A binder for this site has to handle a surface where exposed tyrosines and a few aliphatic side chains sit among lysines and acidic residues. Covering the nonpolar parts brings it close to charges of both signs, each of which needs either a partner or continued access to water. The target is a helix-turn-helix protein from Sphingobacteriaceae, and the binder is an antibody Fv.

Target sequence: MTNATGLKIKAIAANIRNKREKKNYTQEYLAYKLSISQNAYSKIELGYTKITLERLFQIAEILEVDAVSLINSD

Starting Fv: VH: EVQLVESGGVVVQPGGSLRLSCAASGFTISDYTMSWVRQAPGKGLEWVSLINDEPTLIYYADSVKGRFTISRDNSKNSLYLQMSSLRAEDTALYYCASRQFKPRRQKHIEKIVWGKGTTVTVSS VL: DIQMTQSPSSLSASVGDRVTITCQASQVILKNLNWYQQKPGKAPKLLIYDIRALATGVPSRFSGSGSGTDFTFTISSLQPEDIATYYCQQGSFRPRTFGPGTKVDIK

Every structure here is a model, and every verdict on binding comes from calculation rather than experiment. Numbering runs sequentially along each chain, without an antibody numbering scheme. Each round is compared with the baseline, meaning the best design up to that point.

Round 1 makes light-chain R52->P in CDR-L2 and R94->S in CDR-L3, and predicted binding is weaker. Position 52 has no lasting target contact either way. R94 lies against target E61, forms a salt bridge with it and hydrogen-bonds to the target V65 backbone, whereas serine keeps only a hydrogen bond to E61. That loss may matter, but so may proline's constraint on the backbone. The baseline stays.

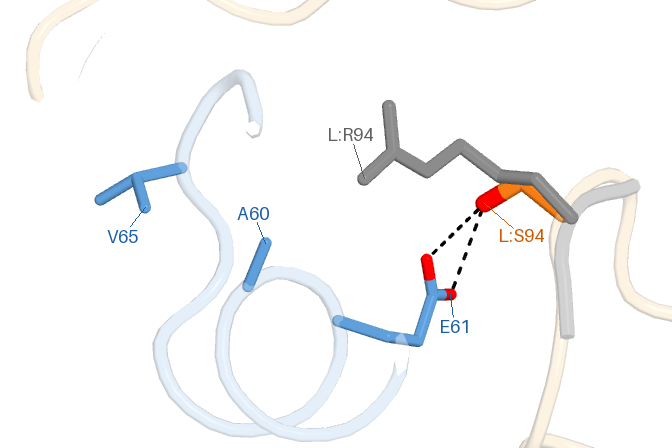
Light-chain R94->S near target A60, E61 and V65, with the old side chain gray, the new one orange and target residues blue. In every panel, a dashed line is a polar contact in that particular model; the description keeps to bonds found in a majority of the models.

In round 2, heavy-chain T56->S (CDR-H2) with light-chain K31->N (CDR-L1) is predicted to bind worse and is dropped. Position 56 only grazes target D66, before and after. Asparagine hydrogen-bonds to target S35 and the Y32 backbone, but gives up lysine's packing against target Y32 and K33. Lysine's long hydrocarbon stem may be the useful part here.

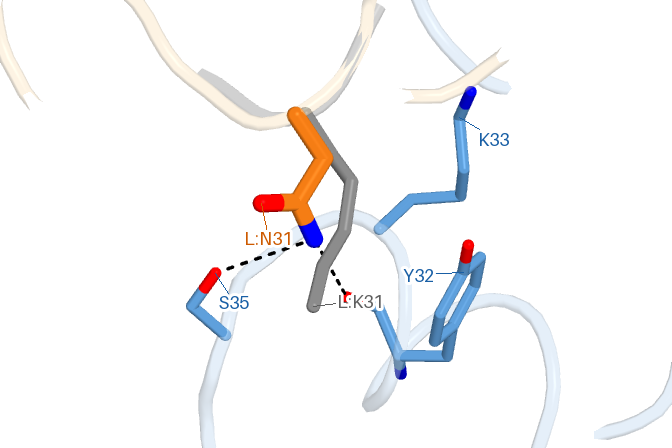
Light-chain K31->N beside target Y32, K33 and S35.

Round 3 tries heavy-chain F101->L in CDR-H3 and light-chain L30->V in CDR-L1. The pair is predicted to improve binding and becomes the baseline. Leucine covers target Y25 and Y29 as phenylalanine does, so that contact needs no aromatic ring. Position 30 shifts from target Q58 to L34, a natural hydrophobic partner for valine, and light-chain K31 gains a hydrogen bond to target S35. Neither swap can take the credit alone.

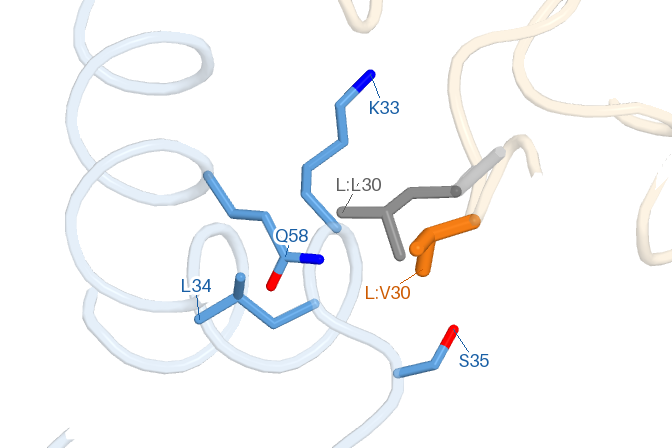
Light-chain L30->V among target K33, L34, S35 and Q58.

Round 4 changes CDR-H2 with heavy-chain D53->S and L57->V, and the result is predicted to bind worse. Valine settles more closely against target V65 and D66, but neutral serine cannot keep aspartate's salt bridge to target K23. The lost charge pair is the likelier cause, and both swaps are discarded.

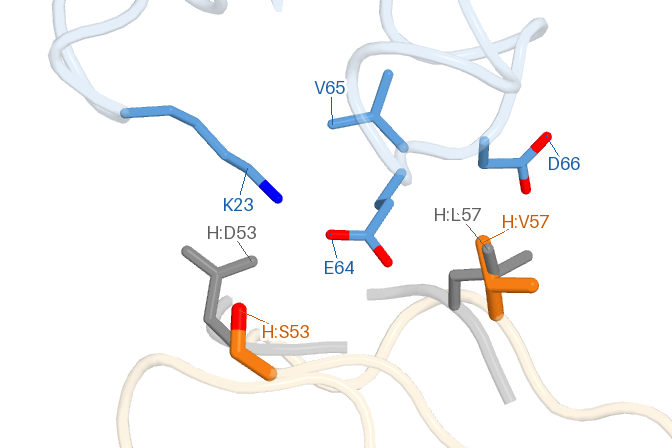
Heavy-chain L57->V and D53->S with target K23, E64, V65 and D66.

With heavy-chain D53->T and E54->Y plus light-chain V30->N in round 5, predicted binding is much weaker. The salt bridges to target K23 and K19 give way to a backbone hydrogen bond with K23 and a tyrosine resting on target K22. Asparagine trades the target L34 contact for a hydrogen bond to target E61. Stripping both acids from a loop that faces lysines is plausibly expensive, and nothing is kept.

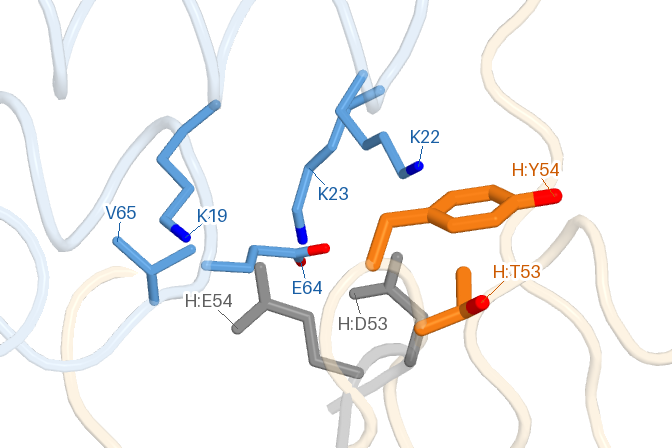
Heavy-chain E54->Y and D53->T with target K19, K22, K23, E64 and V65.

Round 6 pairs heavy-chain D53->G with light-chain S92->D in CDR-L3, which is predicted to impair binding severely. Glycine loses target K23, and the neighboring heavy-chain E54 loses its salt bridge to target K19, perhaps because the loop loosens. The new aspartate only skims target E61, where another negative charge is unlikely to help. The baseline holds.

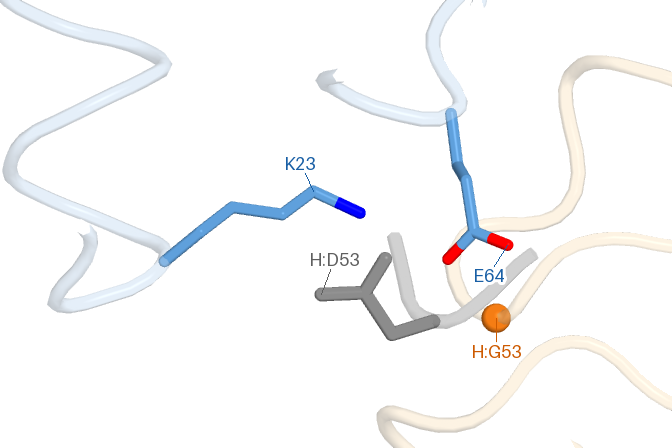
Heavy-chain D53->G near target K23 and E64.

Round 7 combines heavy-chain T33->R (CDR-H1) and H108->K (CDR-H3) with light-chain V30->T. This design is predicted to bind worse and is set aside. Arginine replaces threonine's hydrogen bond to target E64 with a salt bridge, but light-chain R96 loses its own bridge to that glutamate, so the arginines may be competing. Lysine keeps histidine's contact with target Y29 but not Y25, and the more polar T30 lets go of target L34.

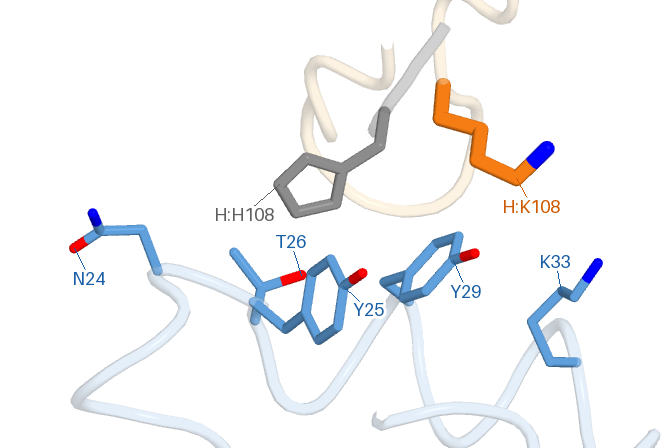
Heavy-chain H108->K with target N24, Y25, T26, Y29 and K33.

Heavy-chain T56->S, L101->V and P103->V make up round 8, and predicted binding is stronger, so all are carried forward. S56 remains peripheral, and V101 still covers target Y25 and Y29. The clearest change is at 103, where proline only brushes target N24 but valine nestles against target Y25, T26 and Y29. Better coverage of the tyrosines may outweigh losing heavy-chain R99's hydrogen bond to target Y29 and light-chain V30's packing with target L34.

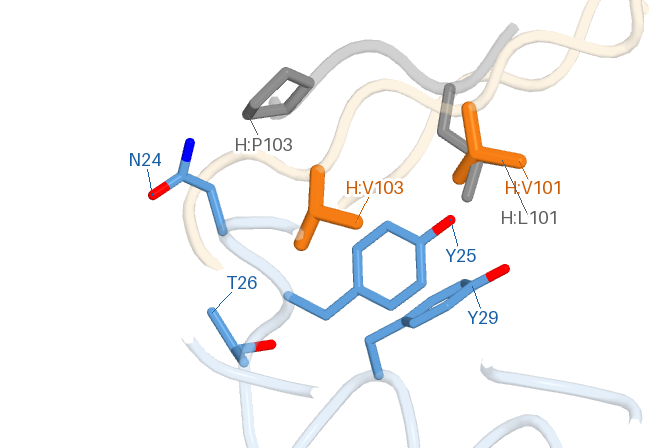
Heavy-chain L101->V and P103->V with target N24, Y25, T26 and Y29.

Round 9 introduces heavy-chain N52->A (CDR-H2) and light-chain D50->N (CDR-L2), which together are predicted to impair binding. Alanine cannot make asparagine's hydrogen bond to the target E64 backbone. N50 stays against target Y32 and K33, but the Y32 hydrogen bond goes and the K33 salt bridge becomes a plain hydrogen bond. Heavy-chain V103 also comes off its patch. Any of these could contribute, and the baseline is unchanged.

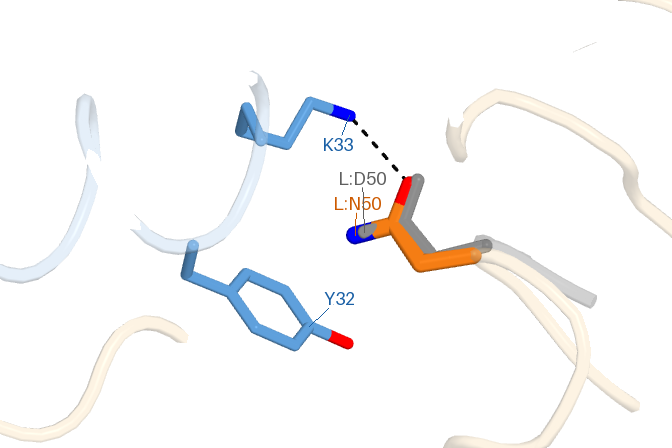
Light-chain D50->N beside target Y32 and K33.

In round 10, light-chain V30->M with R94->S is predicted to bind better and takes over as the baseline. V30 is only loosely in touch with the target by now, while the longer, flexible methionine reaches target Q58 and I62. Serine hydrogen-bonds to target E61, including through backbone, and light-chain F93 settles against target Q58 and E61. Unlike in round 1, the outgoing arginine has no salt bridge to lose, which may explain the different result, although the accompanying swap differs too.

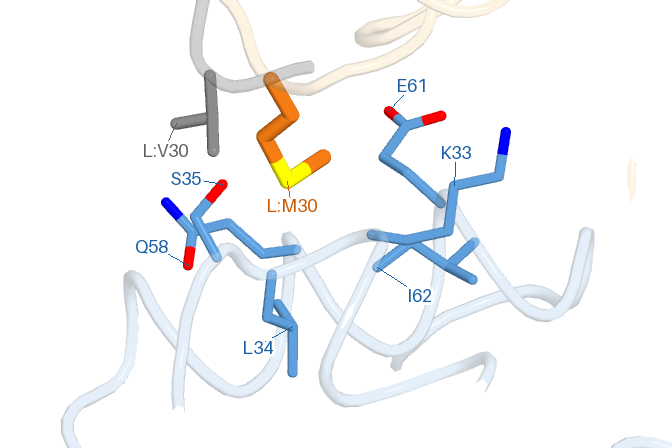
Light-chain V30->M with target K33, L34, S35, Q58, E61 and I62.

Round 11 tests heavy-chain S56->N and L57->I with light-chain K31->L. Predicted binding is far weaker, and the swaps are rejected. N56 stays marginal, I57 adds target D66 to the V65 contact, and leucine lies against target Y32 and K33 as lysine does. These direct contacts do not explain the drop. Nearby, though, light-chain N32 loses its hydrogen bond to target K33, and light-chain F93 leaves target Q58 and E61.

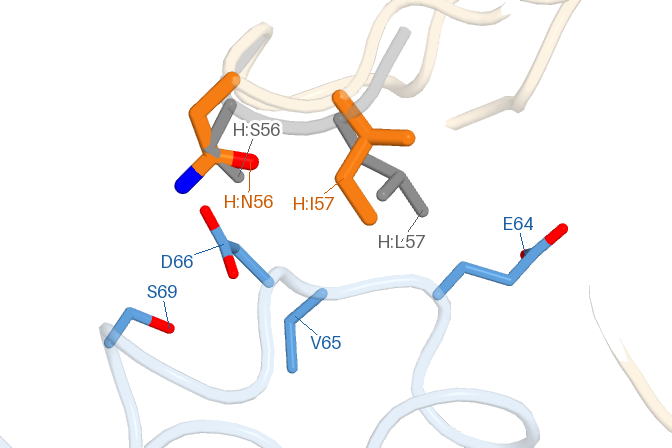
Heavy-chain L57->I and S56->N with target E64, V65, D66 and S69.

Round 12, heavy-chain S56->H with light-chain K31->F, is predicted to bind much worse and goes no further. Histidine makes no lasting contact. Phenylalanine keeps target K33 but moves from Y32 to I62, while light-chain M30 loses target I62 and light-chain D50 loses its packing with target Y32. The bulky ring seems to displace its neighbors.

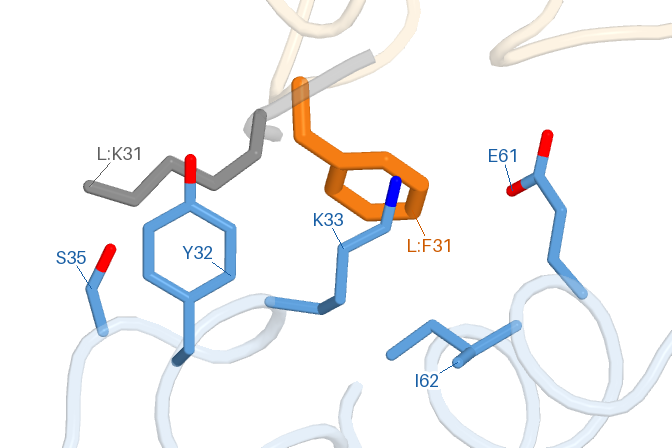
Light-chain K31->F with target Y32, K33, S35, E61 and I62.

For round 13 the swaps are heavy-chain E54->D and V101->L and light-chain N32->D (CDR-L1), and predicted binding is weaker. D54 keeps the charge but, one methylene shorter, no longer bridges to target K19. D32 loses the hydrogen bond to target K33 despite its complementary charge. Leucine still covers target Y25 and Y29, though heavy-chain R105 and Q106 lose contacts with target T26 and E28. Reach and geometry appear to matter along with charge, and the baseline stands.

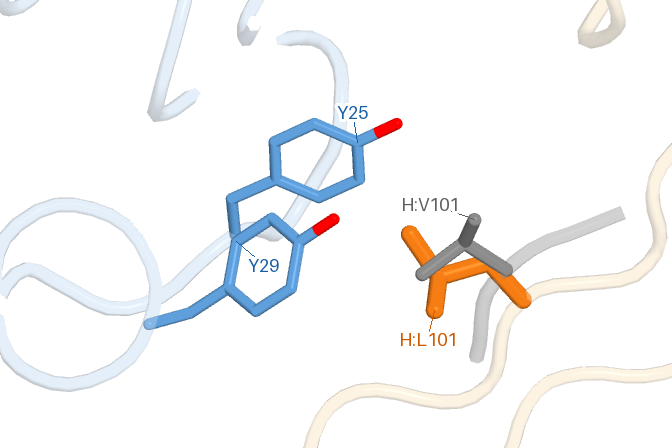
Heavy-chain V101->L against target Y25 and Y29.

Round 14 brings heavy-chain N52->V and L57->W with light-chain S92->I, a set predicted to impair binding and not retained. Valine loses the hydrogen bond to the target E64 backbone, and tryptophan sits on target D66 instead of V65. Isoleucine gains contact with target E61, I62 and E64, but light-chain S94 loses a hydrogen bond to E61. Added hydrophobic bulk around these acids apparently does not repay the lost polar contacts.

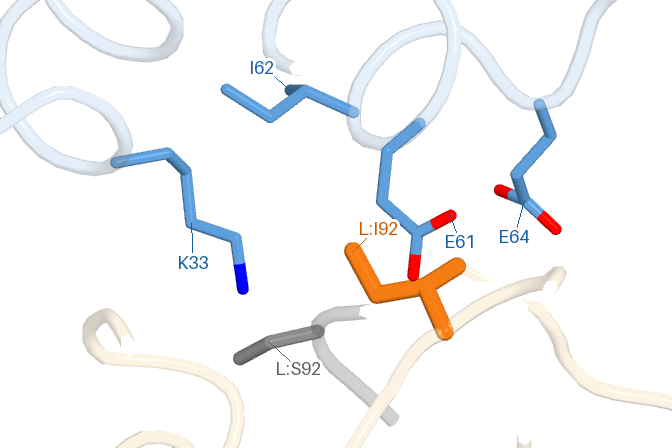
Light-chain S92->I with target K33, E61, I62 and E64, with the old binder laid onto the new pose.

In round 15, heavy-chain I29->F (CDR-H1) with light-chain K31->N is predicted to bind far worse and is dropped. Position 29 has no lasting target contact, so any effect there is presumably indirect. As in round 2, asparagine exchanges packing against target Y32 and K33 for hydrogen bonding, here to the Y32 backbone. Light-chain N32 also loses target K33, and light-chain F93 loses target E61.

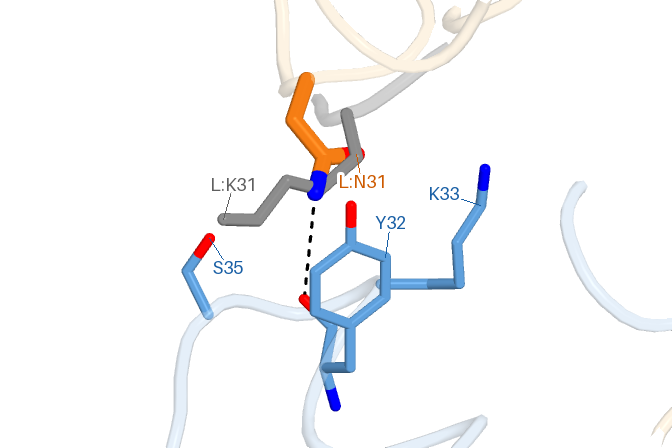
Light-chain K31->N near target Y32, K33 and S35.

The best design overall is the one from round 10, predicted to bind far better than the start, with a confidently modelled interface. It carries heavy-chain T56->S, F101->V and P103->V and light-chain L30->M and R94->S.

Final Fv: VH: EVQLVESGGVVVQPGGSLRLSCAASGFTISDYTMSWVRQAPGKGLEWVSLINDEPSLIYYADSVKGRFTISRDNSKNSLYLQMSSLRAEDTALYYCASRQVKVRRQKHIEKIVWGKGTTVTVSS VL: DIQMTQSPSSLSASVGDRVTITCQASQVIMKNLNWYQQKPGKAPKLLIYDIRALATGVPSRFSGSGSGTDFTFTISSLQPEDIATYYCQQGSFSPRTFGPGTKVDIK

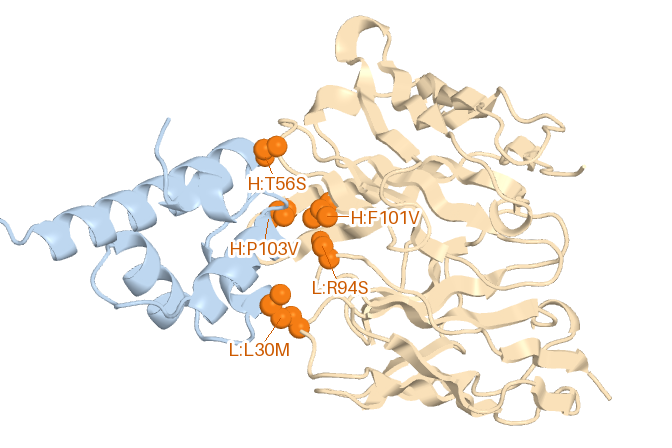
The whole final complex, with the target pale blue, the binder pale orange and side chains that differ from the start as orange spheres.

For this target, the predictions favor compact hydrophobic side chains at heavy-chain 101 and 103 over target Y25 and Y29, with heavy-chain H108 covering Y29 and Y32. They favor a long nonpolar residue at light-chain 30 to reach target Q58 and I62, beside light-chain F93 and a small hydrogen-bonding S94 at target E61.

Around that packing, they favor matched polar partners. Heavy-chain D53 and E54 meet target K23 and K19, while light-chain D50 and N32 and heavy-chain E110 meet target K33. Target E64 is held by heavy-chain T33, N52 and R99 and light-chain R96. Light-chain K31 is best left lying along target Y32 and K33, since every design replacing it has weaker predicted binding.

The changes to avoid are neutralizing or shortening the CDR-H2 acids, making heavy-chain 52 nonpolar, making light-chain 30 polar and crowding another arginine onto target E64. Because swaps always come in groups, these preferences are inferences, best supported where a pattern repeats, as at heavy-chain 53 and light-chain 31.